# Side-chain swaps in a nanobody against a DUF6985 protein

A tryptophan on a β-strand, with a phenylalanine in the loop nearby, marks the binding site on a DUF6985 domain-containing protein from Pirellulaceae. The binder is a nanobody of 119 residues. Every structure and outcome here is a computed prediction, with no binding measurement behind it.

Target sequence: MRIVTLLQLRLGSFSLSKGMSALTIEIPLLGRMTRDRQFSNWLCSEPIAVPFLNDQIGEFTLESYEQDRAKEDFHATIANLLAARPEVLEEIEPYLFQYYEDCQNFVEEEDEVRIDTPKDVWKFVRIEPSFMISRRGYGDEKVYVSFGGGVEWEEEHGLQIVMREGKEVVKIGPYDGHLTNSDAFDDETLENVIYVRVGQ

Starting nanobody: QVQLVESGGGLVQAGGSLRLSCGASGTIFGIYALGWYRQASGKQRELVASISPAGNTEYADSVKGRFTISRDNAKNTVYLQMNSLKPEDTAVYYCKAVNRRFRDTTEYWGQGTQVTVSS

Predicted starting complex, target first:
Amino acid sequence: MRIVTLLQLRLGSFSLSKGMSALTIEIPLLGRMTRDRQFSNWLCSEPIAVPFLNDQIGEFTLESYEQDRAKEDFHATIANLLAARPEVLEEIEPYLFQYYEDCQNFVEEEDEVRIDTPKDVWKFVRIEPSFMISRRGYGDEKVYVSFGGGVEWEEEHGLQIVMREGKEVVKIGPYDGHLTNSDAFDDETLENVIYVRVGQ
Amino acid sequence: QVQLVESGGGLVQAGGSLRLSCGASGTIFGIYALGWYRQASGKQRELVASISPAGNTEYADSVKGRFTISRDNAKNTVYLQMNSLKPEDTAVYYCKAVNRRFRDTTEYWGQGTQVTVSS
Repeated sequence: MRIVTLLQLRLGSFSLSKGMSALTIEIPLLGRMTRDRQFSNWLCSEPIAVPFLNDQIGEFTLESYEQDRAKEDFHATIANLLAARPEVLEEIEPYLFQYYEDCQNFVEEEDEVRIDTPKDVWKFVRIEPSFMISRRGYGDEKVYVSFGGGVEWEEEHGLQIVMREGKEVVKIGPYDGHLTNSDAFDDETLENVIYVRVGQ
Repeated sequence: QVQLVESGGGLVQAGGSLRLSCGASGTIFGIYALGWYRQASGKQRELVASISPAGNTEYADSVKGRFTISRDNAKNTVYLQMNSLKPEDTAVYYCKAVNRRFRDTTEYWGQGTQVTVSS
């Protein structure tokens, strides 16, 4: 009861105190957006079900949407992501296993995480349904979706998954925030490389 | 832990240029948004420029067209190119890194580098 009351007071008080300067922004399929307290160019959604994650409740953050000259690209990306089917997870699986394999090359035997087949990898993964939607500042300058999670074989850096236009998986690996491996490594030959092998 | 070390500050004539660098030690990919802030004597610290891992930049109105932020991911370094410097740009410049991974709002700050623009 107290936690719910405190949250309600914070949301209500904050909204009222921001009058004219805090104009409400509605985005197709996401509804009402709230401005981030730390980064004013971030808009955050209310909780929404994410179908390809079996309707797990997630939230969306849009970077620099208000100043973008082609807002329709954000709308299309959101629609694509919400229409994504569970088969996307099957596309991700082999790359997750490669990431696991590379990390195991550098651990002591007693610290090993044992995964026998690629399909078992998901038992060691937790997806965080927090989606960052950004226009890429390099390369094709399209809108991308980045989200992440935890993996038991690499707890410090976890997992990042990036989907070009919300429909094409283009980057999987340790979380570094970049939208492509070509951006992450300043190497154009990596534009279409989903996972960069390490220790091979 | 990330440690940030600024360099490139100094004394410069009005109209001149300086390039600030901020080297990061530790794991760089834990840093998702990088920025430069400045604090003039007796004033509040203010954002000068920021760049996200996606390459999105933001600039204070007072520096647009004169300053350029960039990042070199291979060297774990962020830069601020400052052109057409004015006396009002005199301040201590701080590098900041913000880790926004999974609602983590951990901030890292450098020690600062002095920029003095003489008229």

Numbering runs sequentially along each chain and follows no antibody scheme. Each variant carries swaps in the binder and is compared with the current lead, which at first is the starting nanobody.

## P53A/A54L

What happens when CDR2 takes P53A/A54L? Computed binding goes down sharply. Pro53 lies against the target's Gly177 and Ala54 against its Leu179, with backbone hydrogen bonds to target His178 and Gly137, respectively. The variant has no reliable pose. Leucine may crowd this close fit, though losing proline could also matter.

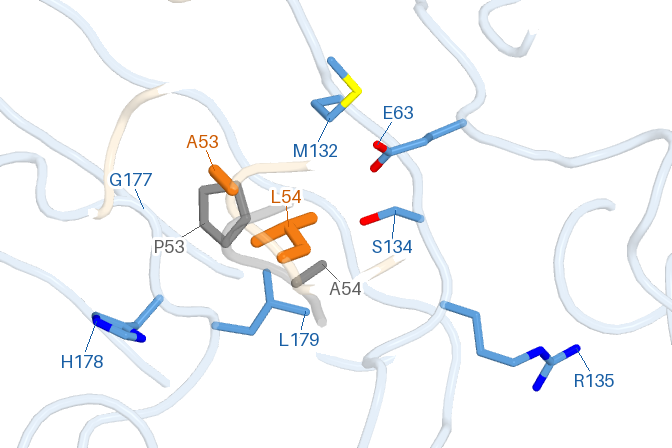
P53A/A54L near target Gly177, His178 and Leu179, with old side chains gray, new ones orange and target residues blue. Only one of the repeated predictions is pictured each time, with dashes for its possible hydrogen bonds; the description keeps to bonds found in a majority of the models.

## I31Y/A54F

How does the aromatic pair I31Y/A54F fare? It is far inferior by the score, and its placement is uncertain. Ile31 in CDR1 only grazes the target's Asp176, so it has little to lose. A ring replacing the closely fitted Ala54 is the likelier trouble, but neither swap is tested alone.

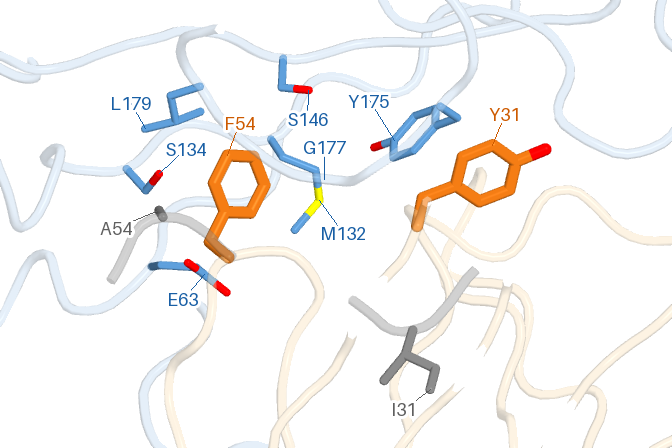
I31Y/A54F with target Tyr175, Gly177 and Leu179.

## I31K/R100N

What follows from I31K/R100N? The pair is expected to reduce affinity, and no clear binding mode emerges. Arg100 in CDR3 forms a salt bridge with the target's Asp36, hydrogen-bonds to its Gln38 and rests on its Phe39 and Trp42. Asparagine lacks that reach and charge, although Lys31 may share the blame.

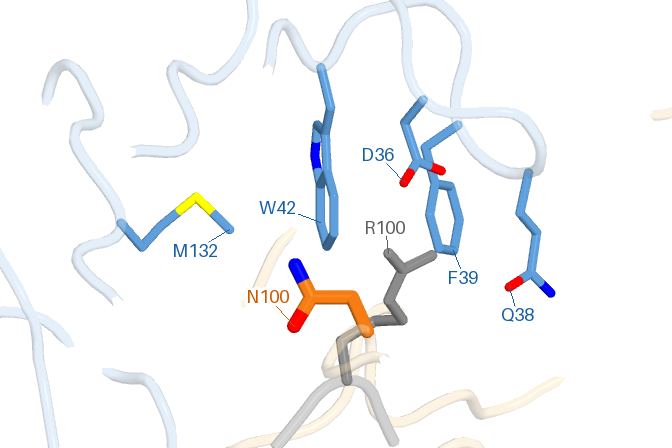
R100N, laid onto the earlier design's pose, beside target Asp36, Gln38, Phe39 and Trp42.

## I31S/N56R/R101K

What does I31S/N56R/R101K do across the CDRs? It is predicted to diminish binding. Asn56 hydrogen-bonds to the target's Glu63 and Arg135 backbone, while Arg101 bonds to the backbone of target Glu156 and His157. Either replacement could upset that geometry, but without a dependable pose their effects cannot be separated from that of Ser31.

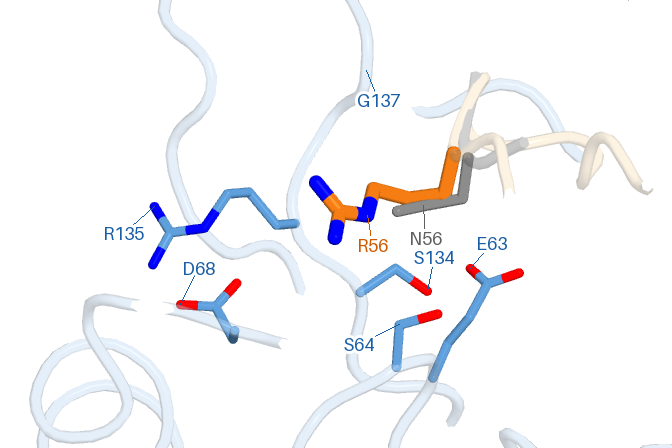
N56R near target Glu63, Arg135 and Gly137.

## N56L

How does N56L perform alone? Computed binding goes down, and the model cannot place the binder with confidence. Leucine is close to asparagine in size but has no amide, so the likely cost is the hydrogen bonding to target Glu63 and Arg135.

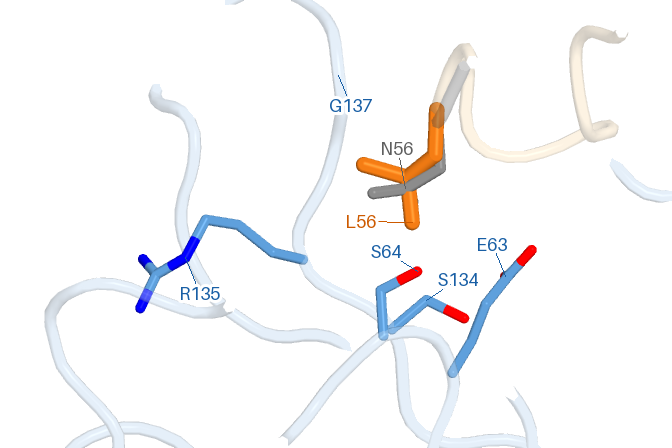
N56L beside target Glu63 and Arg135.

## G55Q

What is the effect of G55Q in CDR2? The swap is expected to reduce affinity greatly, leaving no trustworthy pose. Gly55 merely brushes the target's Gly137 and Tyr138, so lost contacts explain little. The loop may need glycine's backbone freedom or lack room for a side chain.

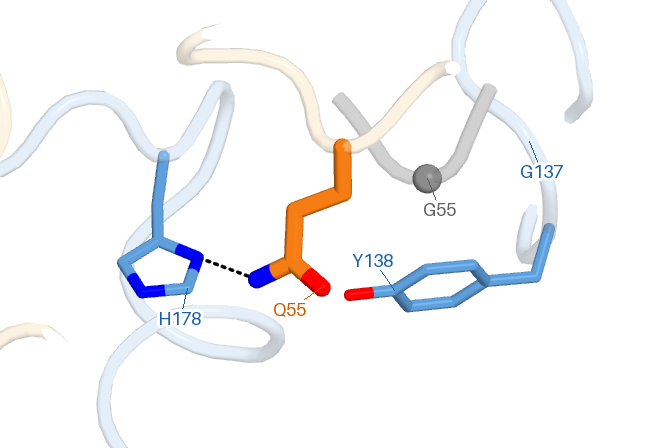
G55Q near target Gly137 and Tyr138.

## N56L/R100K/E107D

Where does N56L/R100K/E107D rank? It is far inferior by the score, with an unresolved binding mode. Besides losing the Asn56 amide, it alters Arg100 and shortens Glu107, CDR3 residues that both hydrogen-bond to the target's Gln38. The drop exceeds that of N56L alone, suggesting an added cost from one or both.

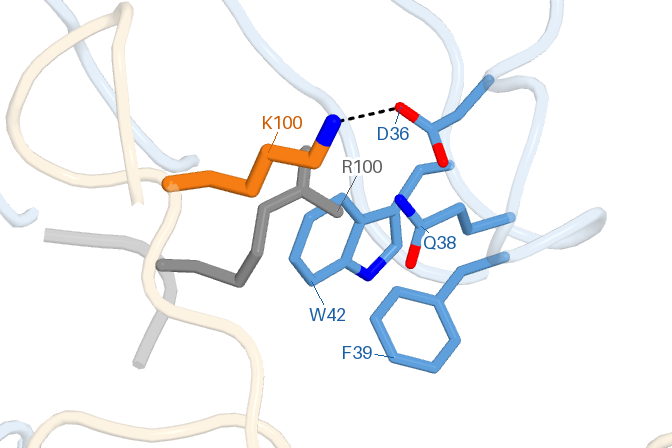
R100K with target Asp36, Gln38, Phe39 and Trp42.

## S52I/T105S

What comes of S52I/T105S? Computed binding goes down steeply, and no pose is convincing. Ser52 in CDR2 hydrogen-bonds to the target's Glu63, whereas Thr105 in CDR3 scarcely reaches its Gln38. Replacing a hydroxyl with a branched hydrocarbon beside a carboxylate is the more plausible cause.

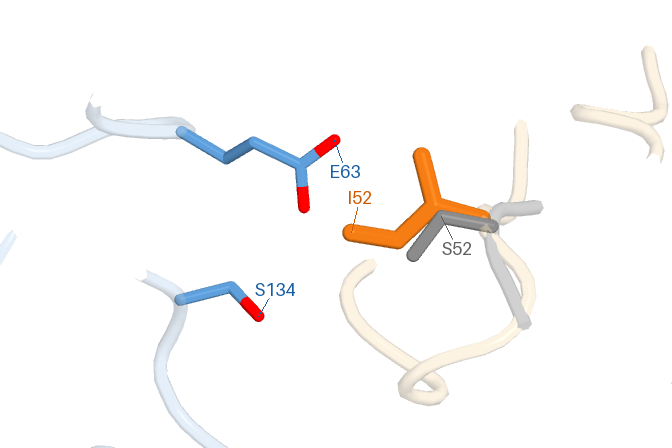
S52I beside target Glu63 and Ser134.

## I31L/P53N

How does I31L/P53N compare? It is predicted to boost binding and becomes the current lead. Asn53 keeps proline's contacts, packs against target His178 and adds a hydrogen bond to the target's Asp176 backbone. Leu31 still touches only lightly, so the new amide probably matters more. Elsewhere, binder Tyr32 gains contact with target Trp42, while Arg101 loses its bond to target His157 and its packing on Tyr175.

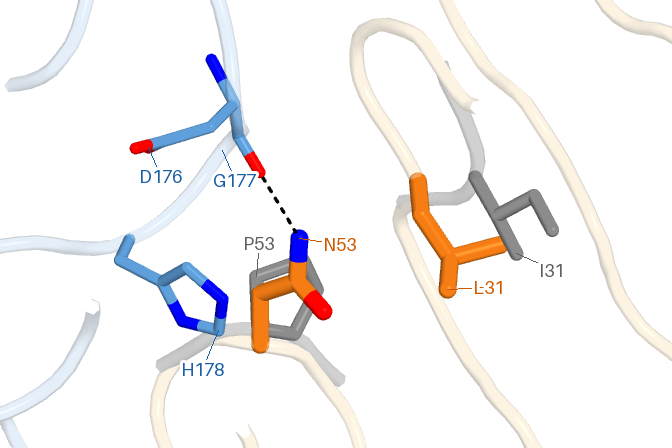
I31L/P53N along target Asp176, Gly177 and His178.

## F29Y/R100K

What does F29Y/R100K change? Computed binding stays about level, so neither swap is kept. In CDR1, Tyr29 retains phenylalanine's contact with target His157 and also reaches target Tyr175. Arg100 now only packs against the target's Trp42, a role that lysine's long chain also fills.

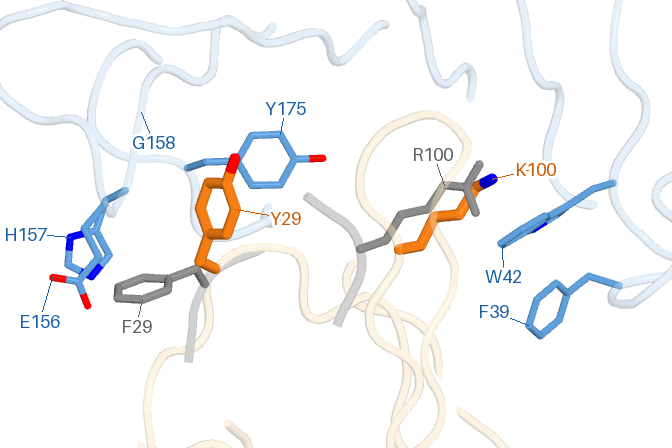
F29Y/R100K with target Trp42, His157 and Tyr175.

## G30F

What happens with G30F in CDR1? It is predicted to diminish binding severely, and the pose becomes unreliable. Gly30 makes a backbone-to-backbone hydrogen bond with the target's Tyr175. Such a close approach may depend on glycine's small size or flexibility.

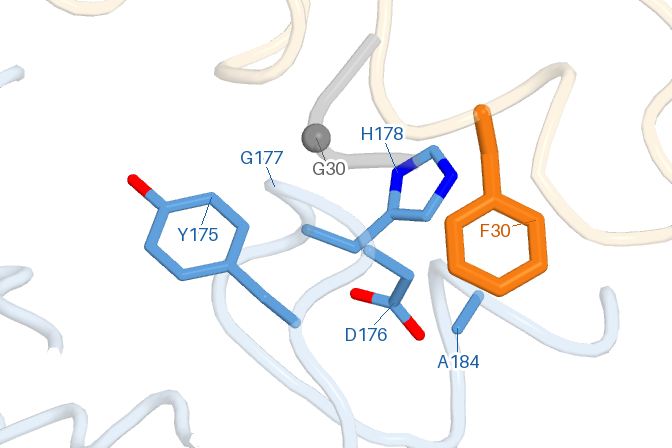
G30F, laid onto the earlier design's pose, near target Tyr175, Asp176 and Gly177.

## F29I/R100H

How does F29I/R100H fare? The variant is inferior by the score. Ile29 loses the ring's contact with target His157 and finds no lasting replacement, though His100 still meets target Trp42. Binder Tyr32 and Asn53 lose packing, and framework Asn73 trades its hydrogen bond from target Asp183 to His178. Losing the aromatic ring may contribute, but the swaps are not separated.

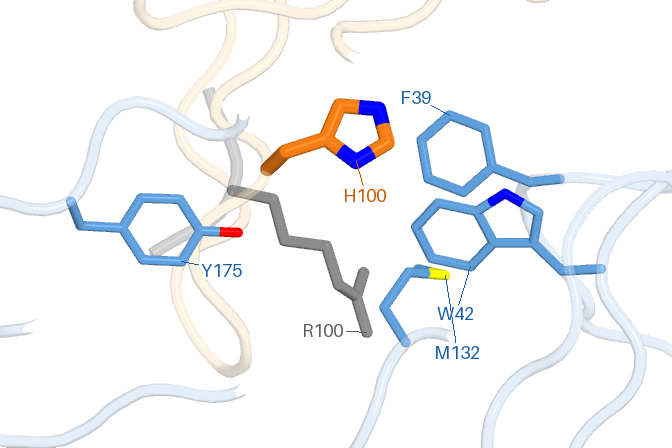
R100H near target Phe39, Trp42 and Met132.

## Y32H/R100K/F102L

What results from Y32H/R100K/F102L? Together these swaps are expected to enhance affinity, and the variant becomes the current lead in a shifted pose. His32 in CDR1 gives up tyrosine's hydrogen bonds to target Trp42 and Glu63, and packs against Trp42 and Met132. Lys100 lies on that same pair and gains a salt bridge with target Glu59. In CDR3, Leu102 extends phenylalanine's contact with target Glu128 to Pro129 and Ser130.

Binder Phe29 moves from target His157 to Gly148, Gly149 and Tyr175. Asn53 loses its bond to target Asp176, but a possible repulsion between binder Asp72 and target Asp186 also disappears. The gain may reflect this whole rearrangement, and no single swap can claim it.

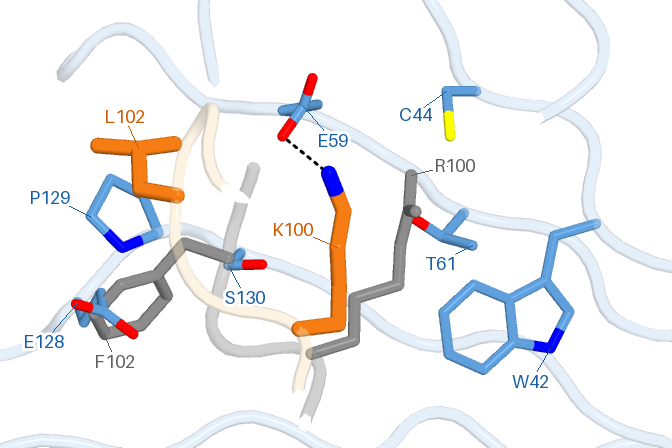
R100K/F102L, with the old binder laid onto the new pose, near target Trp42, Glu59, Glu128, Pro129 and Ser130.

## G30P/G55Y

What does G30P/G55Y do? Computed binding goes down a long way, with no credible pose. Gly30 now just skims the target's Tyr175, as Gly55 does its Gly137 and Tyr138. Such faint contacts cannot explain the fall, but each glycine has already proved sensitive alone, which points to loop shape or limited space.

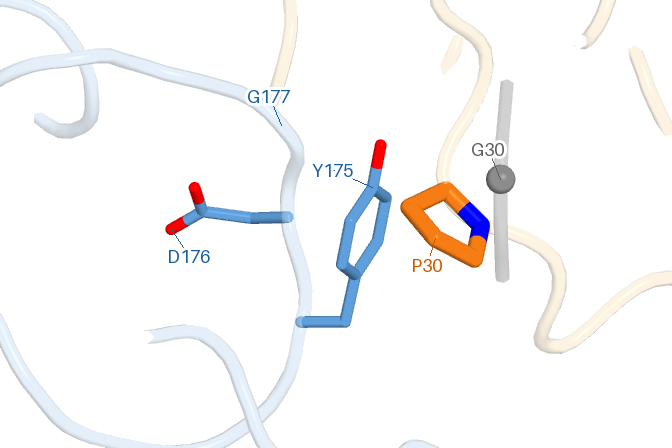
G30P, laid onto the earlier design's pose, beside target Tyr175, Asp176 and Gly177.

## R103F

How does R103F in CDR3 perform? It is superior by the score and becomes the current lead. Arg103 has by now lost its original salt bridge with the target's Glu59 and makes only a backbone hydrogen bond to it. Phe103 keeps that bond and lays its ring against target Pro47, Gly58 and Glu59, while Lys100 gains contact with target Thr61. Useful packing apparently replaces an idle charge.

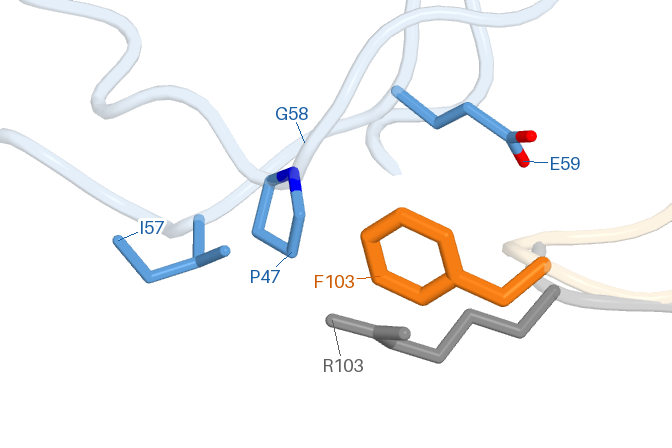
R103F against target Pro47, Gly58 and Glu59.

## A54G/N56F/F103I

What follows from A54G/N56F/F103I? The set is expected to reduce affinity sharply, and its pose is uncertain. It removes the Ala54 methyl beside target Leu179, the Asn56 amide that bonds to target Glu63 and Arg135, and the Phe103 ring on target Pro47. Any of these losses could contribute.

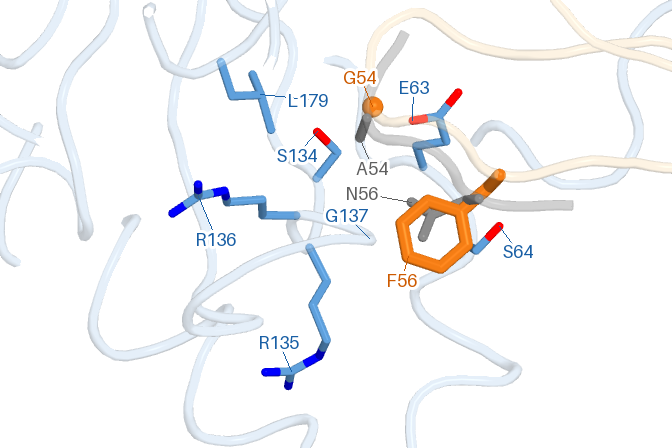
A54G/N56F near target Glu63, Arg135, Gly137 and Leu179.

## The overall best design

The best design carries I31L/Y32H/P53N/R100K/F102L/R103F. It is far superior to the starting nanobody by the score, and its interface is predicted with confidence.

Final nanobody: QVQLVESGGGLVQAGGSLRLSCGASGTIFGLHALGWYRQASGKQRELVASISNAGNTEYADSVKGRFTISRDNAKNTVYLQMNSLKPEDTAVYYCKAVNKRLFDTTEYWGQGTQVTVSS

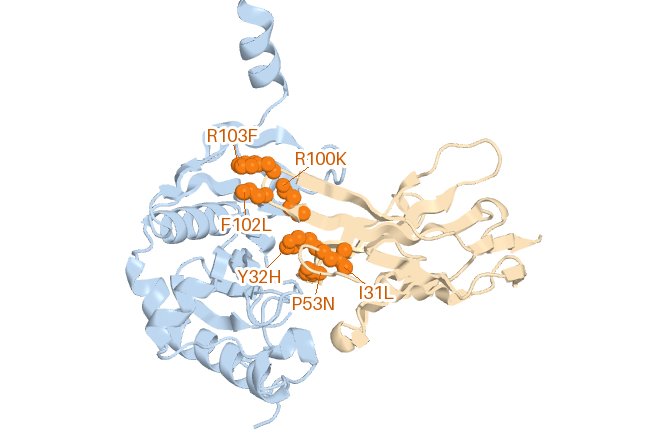
The whole final complex, with the target pale blue, the binder pale orange and side chains that differ from the start as orange spheres.

## What this target wants from a binder

The predictions favor covering the target's Phe39, Trp42 and Met132, a job shared by binder His32, Ala33, Val98 and Lys100. Position 100 suits a long, positive side chain, and lysine there also reaches target Glu59. They favor hydrophobic packing nearby: an aromatic ring at binder position 29 against target Tyr175, leucine at 102 along target Glu128 to Ser130, and phenylalanine at 103 beside target Pro47.

In CDR2, the predictions favor compact hydrogen-bonding groups, with Ser52 and Asn56 facing target Glu63 and Asn53 facing target Tyr175 and Gly177. Alanine fits at 54, beside target Leu179.

They disfavor replacing binder Gly30 or Gly55, or putting a hydrophobic side chain at 56. Hydrophobic bulk at 52 or 54 also looks unfavorable, though that evidence comes only from combined swaps.